# Side-chain swaps in a minibinder against PilT

The target is the twitching motility protein PilT from *Snodgrassella*: MVKFLIDTNVFIQAKNFHYQFCFCEKFWNLILDLHERNILYSVKSVFYELTISNNKDELANWVTNNRPESFWLDHDKAASKYTEVINWAHNSQKFQEKAISDFADYDTADAWLVSYAAQFDYSIISQEKSNPDAKKKIYLADVAKEFNVPYFTIYEFLTKYTKPDFCYK

The starting binder is: SELEKLFKKFDKKILKKHTSKEVKDVMKFVKKKVKGKEYTQELVDEILIIFIDALGKKPEFREAIKDWIKFMLKNNKILYKEKQ

Folding the sequences together gives this model.
Amino acid sequence: MVKFLIDTNVFIQAKNFHYQFCFCEKFWNLILDLHERNILYSVKSVFYELTISNNKDELANWVTNNRPESFWLDHDKAASKYTEVINWAHNSQKFQEKAISDFADYDTADAWLVSYAAQFDYSIISQEKSNPDAKKKIYLADVAKEFNVPYFTIYEFLTKYTKPDFCYK
Amino acid sequence: SELEKLFKKFDKKILKKHTSKEVKDVMKFVKKKVKGKEYTQELVDEILIIFIDALGKKPEFREAIKDWIKFMLKNNKILYKEKQ
């Protein structure tokens, strides 16, 4: 069975733009349904990123109130792969020191998402596009490629895995 | 050893910032592991795993893990220098 980890920016873009709670409640219910079907998960560092803001908004409330404990996986279980991923970022010699430091920040989700996915055979859902020549930021899509982690945008995921459940006429 | 000297500096910094028993116990355990050892990537990675396993469950301990990661990355250029 194919399992997926969903990234922070999918939630944020959905709330701010494409699937706002006020007009697309079905998107948020689908996330819960896909989890109950053992398809969709995320990691605790994504939960932390979604809830660290001082602004208590609809998304932070939804995540806090609709969080089954099983949805937010303990990324510390992927600590061994995590060391491999952050060492790769450092040893590649193509990224600025700040980019490496930001990527390797324990509270930052990107490295944990790839590490957990690579160690436990998950795919990643994220909106971040590839930029393999970038030096100022390490892009999640590029790290996923390096570690052979399948990577999908939310649109690709919805198209492949949620029809007819998330179809409109 | 070079690793031992670097870790001793890190230990002093950490114990000034983080006074909990859990952090002190982990620093003592890691200090014992680095005693008499030269740098290897495997040992540095093991230390990170130890910090994550021991301290990663509570937000107040995450700052010690973050400090180790920053220390590790800052000193990797020094520790990864080609030896003549």

All structures and binding changes described here are computational predictions, not laboratory observations.

## Candidate 1: N76L

Introduce N76L and you get no real shift in predicted binding. On the binder's helix 4, Asn76 rests against target His90, whereas leucine finds no lasting partner. Binder Lys77 picks up His90, which may offset the loss. The starting design remains the baseline.

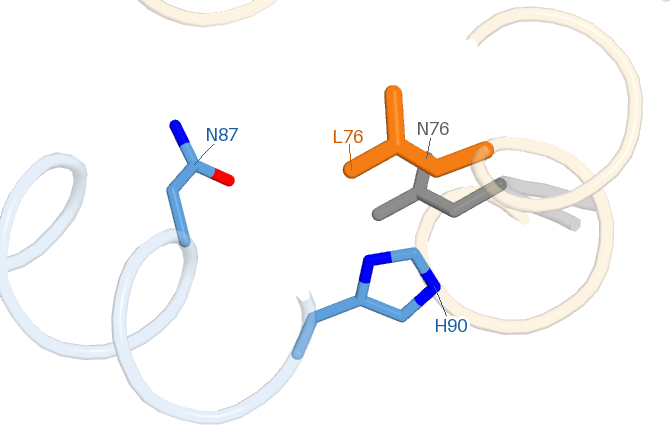
N76L near target Asn87 and His90, with the old side chain gray, the new one orange and target residues blue. In every panel, a dashed line is a polar contact in that particular model; a bond that most other predictions lack is treated as absent in the text.

## Candidate 2: L73A

L73A is predicted to make a far worse binder. Leu73, on helix 4, packs against target His90 and Ile100, and with alanine no reliable complex emerges. A lone methyl group probably cannot fill the space that leucine occupies. Leu73 stays.

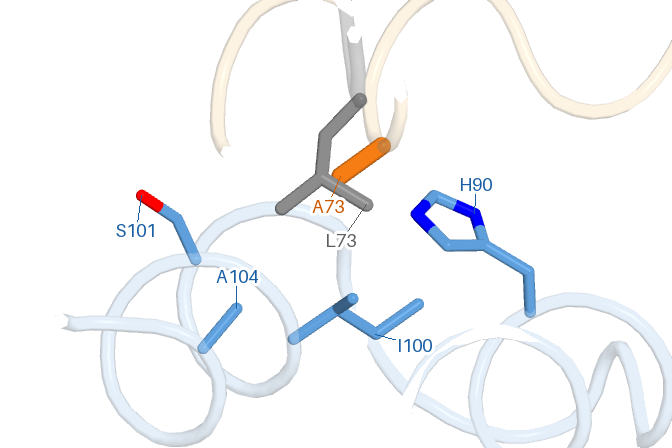
L73A with target His90, Ile100, Ser101 and Ala104.

## Candidate 3: I49L/I65H

With I49L/I65H installed, the binder is expected to be far inferior. Ile49 on helix 3 covers target Ala79, Ser80 and Thr83, while Ile65 on helix 4 meets target Tyr106. The variant has no convincing bound arrangement. Either leucine's different branching or histidine's polarity could spoil the fit, and both swaps are dropped.

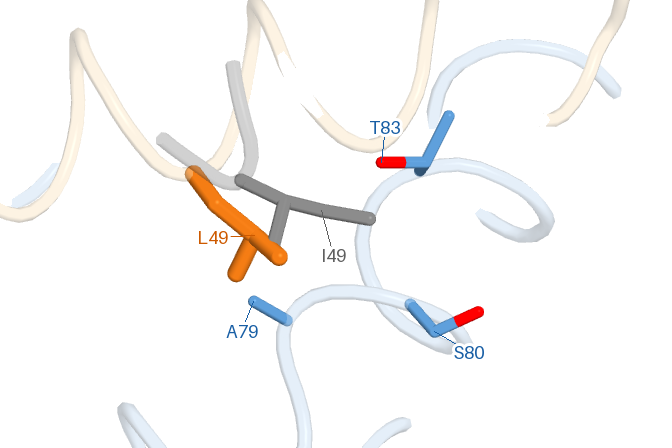
I49L beside target Ala79, Ser80 and Thr83.

## Candidate 4: W68A/M72H

The W68A/M72H variant is modelled to bind far more strongly than the baseline. Neither Trp68 nor Met72, both on helix 4, holds a steady target contact. Ala68 has none either, but His72 hydrogen-bonds to target Asn87. Binder Ile52 and Ile69 also reach target Tyr82, and the backbone of binder Leu73 hydrogen-bonds to target His90.

Histidine may supply a missing polar partner, and removing the bulky tryptophan may let the helices settle, but their shares cannot be separated. Both swaps enter the baseline.

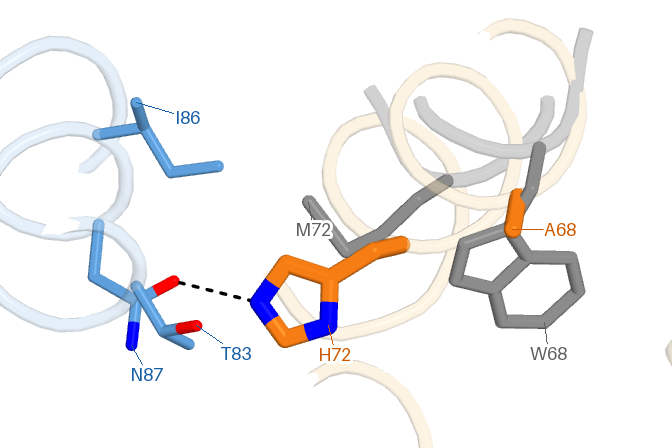
W68A/M72H with target Thr83, Ile86 and Asn87.

## Candidate 5: D45T/G56M

The binder is changed by D45T/G56M, and a large predicted impairment follows. Asp45 on helix 3 touches target Thr83 and hydrogen-bonds to target Asn87, while loop residue Gly56 only grazes target Asp76 and Tyr106. The variant cannot be placed with confidence. Threonine may suit the helix poorly, or methionine may crowd the loop. Neither is kept.

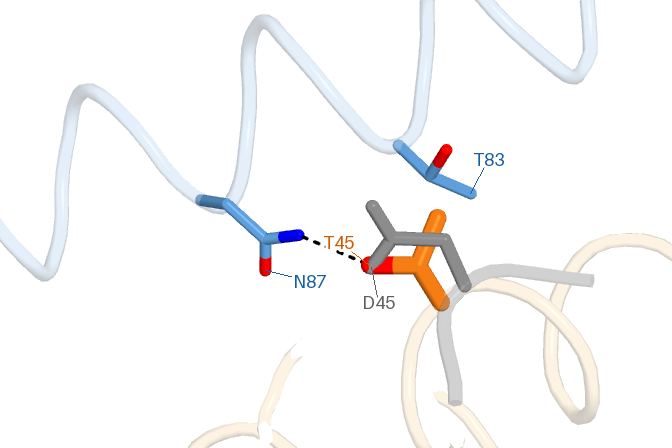
D45T beside target Thr83 and Asn87.

## Candidate 6: K57D

With K57D, the binder is expected to hold the target more tightly. In this baseline, loop residue Lys57 merely brushes target Asp76. Asp57 lies near target Asp74, a pairing of like charges that does not explain the gain. Elsewhere, binder Ile49 gains target Thr83, and binder Leu73 trades target Ile86 and His90 for Ser101 and Ala104, so the benefit may be indirect. K57D joins the baseline.

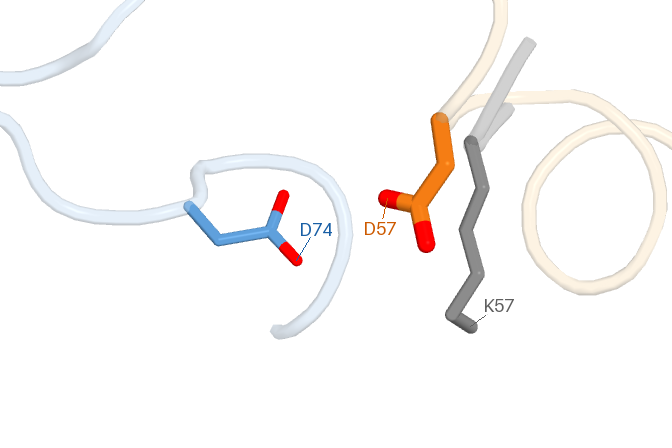
K57D near target Asp74.

## Candidate 7: I65W/K77T

Introduce I65W/K77T and predicted binding declines steeply. On helix 4, Trp65 keeps isoleucine's contact with target Tyr106, adds Tyr82 and hydrogen-bonds to the target's Ala104 backbone. Thr77 hydrogen-bonds to target His90 but gives up lysine's salt bridge to target Glu97. Binder Lys66 also loses its bridge to target Asp107. The lost charge pairs may outweigh the new contacts, though neither swap can be blamed alone. The baseline stands.

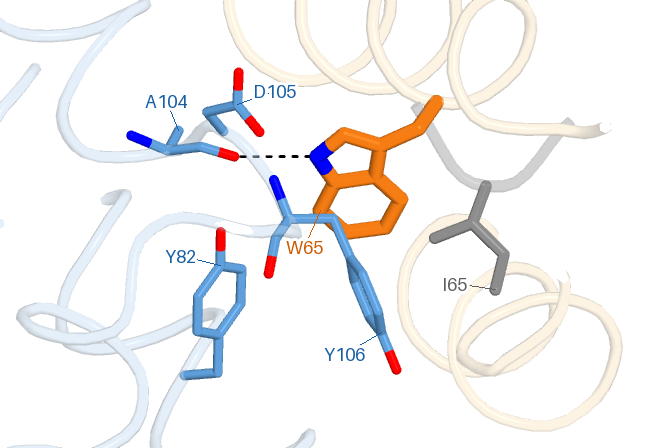
I65W among target Tyr82, Ala104, Asp105 and Tyr106.

## Candidate 8: D45E

D45E comes out as a roughly neutral change in computed binding. Like aspartate, glutamate at this helix 3 position lies against target Thr83 and hydrogen-bonds to target Asn87. The site seems to accept a carboxylate at either length, with some repacking nearby. Asp45 is retained.

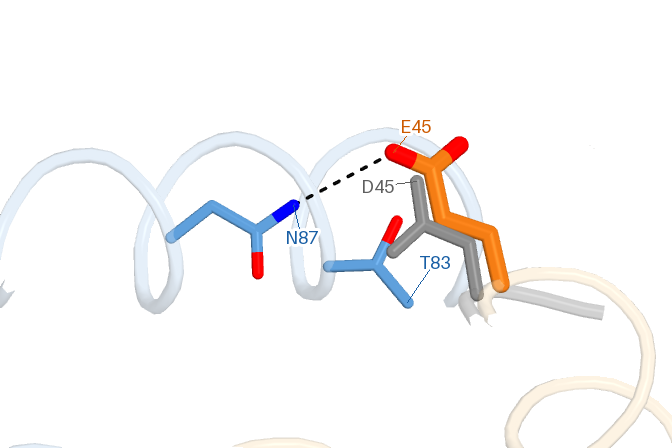
D45E with target Thr83 and Asn87.

## Candidate 9: L48W

With L48W installed, the model predicts a much weaker binder. Leucine and tryptophan both contact target Thr83 from helix 3, so the larger ring earns no new partner. Meanwhile binder Ile49, Ile52 and Ile69 lose target Thr83, Tyr82 and Ala104, respectively. The added bulk probably disturbs the surrounding packing. Leu48 stays.

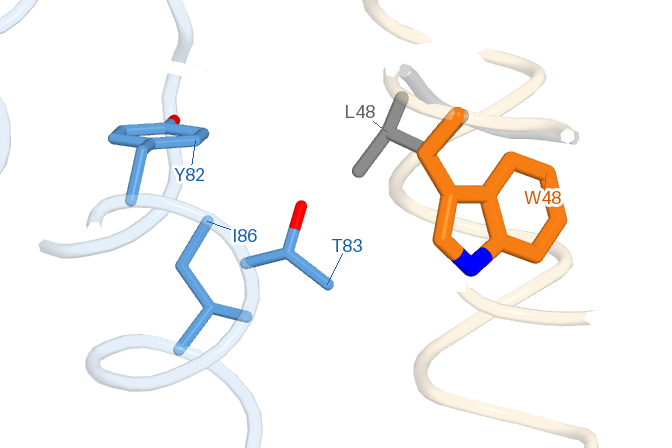
L48W beside target Tyr82, Thr83 and Ile86.

## Candidate 10: D57V/L73P

The D57V/L73P variant is predicted to associate far less readily than the baseline. Beforehand, loop residue Asp57 sits near target Asp74 and binder Leu73 contacts target Ser101 and Ala104. Afterward, no dependable binding mode appears. Proline lacks the backbone hydrogen that helix 4 needs, making it a plausible cause, but valine is not tested separately. Both are discarded.

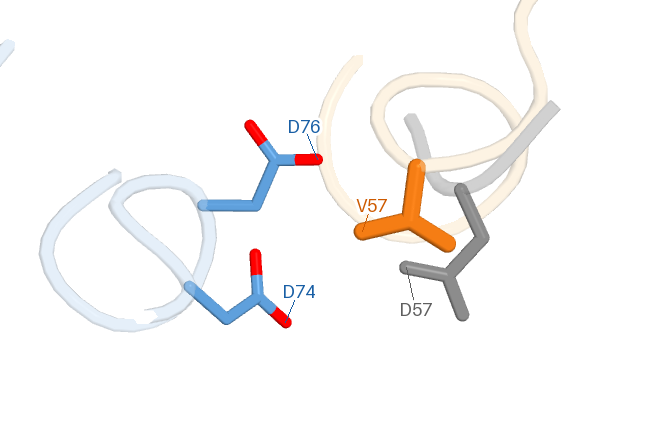
D57V near target Asp74 and Asp76, with the variant laid onto the earlier design's pose.

## Candidate 11: G56K

The loop is changed by G56K, with no net effect on modelled binding. The backbone of Gly56 hydrogen-bonds to target Tyr106 in this baseline. Lys56 instead forms a salt bridge with target Asp74 and leans on target Asp76, while binder Lys66 loses its bridge to target Asp105. Gains and losses appear to cancel, and Gly56 remains.

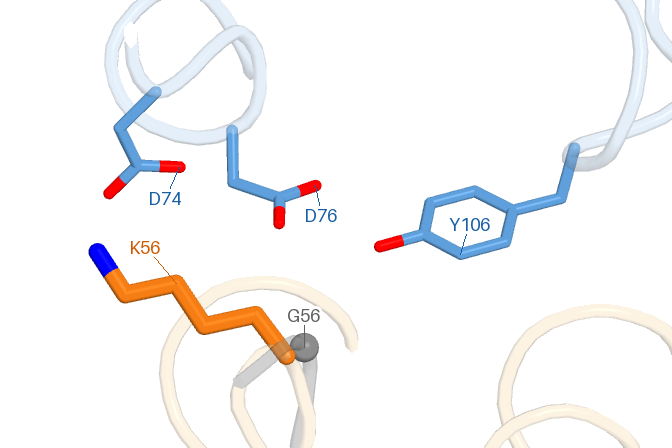
G56K with target Asp74, Asp76 and Tyr106.

## Candidate 12: R62A

With R62A, the binder is expected to grip the target far less well. Arg62 on helix 4 lies against target Tyr106 and forms a salt bridge with target Asp107. Alanine does neither, and the binder shifts, costing its Ile49 and Ile52 some of their contacts. Arginine probably helps fix the orientation, and it stays.

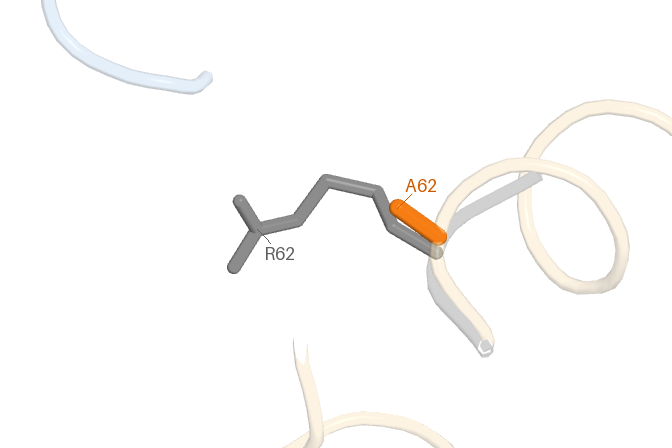
R62A, with the old binder laid onto the new pose and no target residue close enough to draw.

## Candidate 13: H72F/L73T

Introduce H72F/L73T and you get a large drop in predicted binding. Phenylalanine has no ring nitrogen to preserve the hydrogen bond from His72 to target Asn87, and it makes no stable contact. Next along helix 4, Thr73 touches target Ile100 in place of leucine's Ser101 and Ala104. Either loss could matter, and the baseline is unchanged.

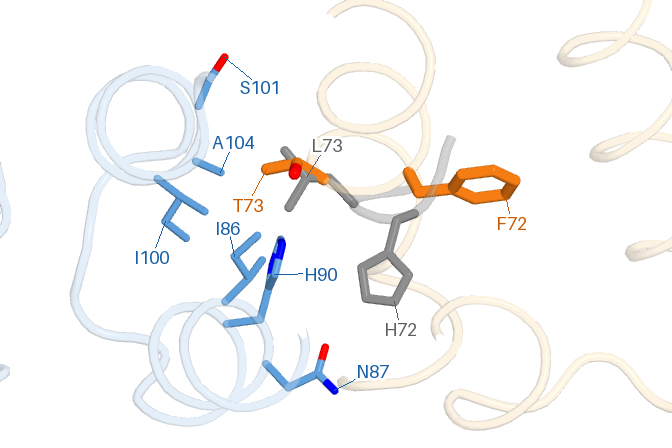
H72F/L73T among target Ile86, Asn87, His90, Ile100, Ser101 and Ala104.

## Candidate 14: K77H

K77H makes a worse binder, by the model's estimate. Lys77 on helix 4 forms a salt bridge with target Glu97, whereas the shorter, mostly neutral histidine rests on target His90. Threonine also lost this bridge in candidate 7, suggesting that reach and positive charge matter here. Lys77 is kept.

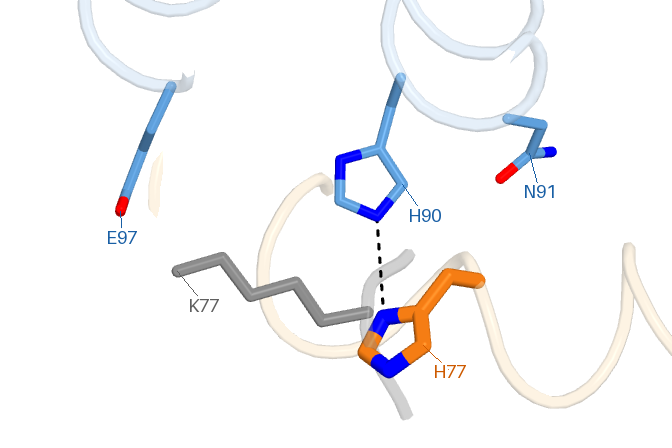
K77H near target His90, Asn91 and Glu97.

## Candidate 15: N76L

With N76L installed on the present baseline, the binder is predicted to be superior. Asn76 here hydrogen-bonds to target Asn87 and touches target His90. Leucine gives up the bond but packs across target Ile86, Asn87 and His90. The same swap was neutral in candidate 1, so the intervening changes may have positioned helix 4 to use a nonpolar side chain. N76L is carried forward.

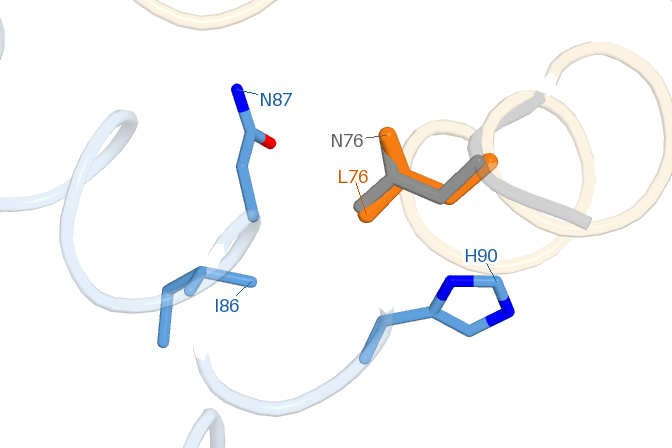
N76L with target Ile86, Asn87 and His90.

## Candidate 16: R62K

The R62K variant is computed to bind about as well as the baseline. Lysine loses arginine's contact with target Tyr48 but still reaches from helix 4 to target Tyr106 and Asp107, keeping the salt bridge. Set beside R62A, this suggests that a long, positive side chain is what counts. Arg62 remains.

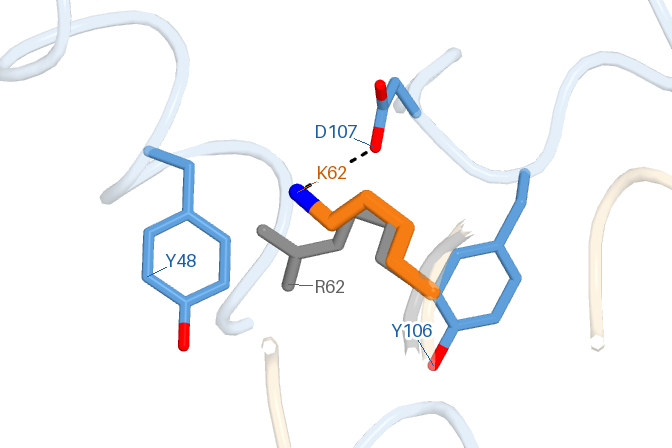
R62K beside target Tyr48, Tyr106 and Asp107.

## The resulting design: K57D/W68A/M72H/N76L

Candidate 15 is the best overall, with a confidently modelled interface and far better predicted binding than the start.

Its sequence is: SELEKLFKKFDKKILKKHTSKEVKDVMKFVKKKVKGKEYTQELVDEILIIFIDALGDKPEFREAIKDAIKFHLKNLKILYKEKQ

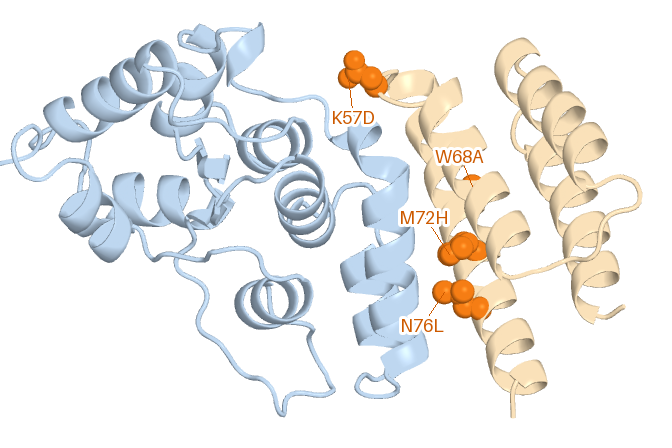
The whole final complex, with the target pale blue, the binder pale orange and side chains that differ from the start as orange spheres.

## What PilT wants from a binder

The predictions favor a nonpolar center built from two helices. On binder helix 3, Leu48, Ile49 and Ile52 cover the target surface around Ala79, Tyr82 and Thr83. On helix 4, Ile65 and Ile69 meet target Tyr106, and Leu73 reaches target Ser101. Leucine at binder position 76 adds packing around target Ile86 and His90, though it helps only in the later background.

Around this center, they favor matched polar partners. Target Asn87 takes hydrogen bonds from aspartate or glutamate at binder position 45 and from binder His72, whose benefit is seen only together with Ala68. Long, positive side chains suit the target's acidic residues: arginine or lysine at binder position 62 for Asp107, binder Lys66 for Asp105 and Asp107, and binder Lys77 for Glu97. Binder Asp57 is also preferred to lysine, for reasons its own contacts leave unclear.

The predictions argue against cutting binder positions 62 or 73 down to alanine, enlarging 48 to tryptophan, or removing the charge at 77. They also favor judging each swap across the whole interface, since a new contact can come at the cost of others.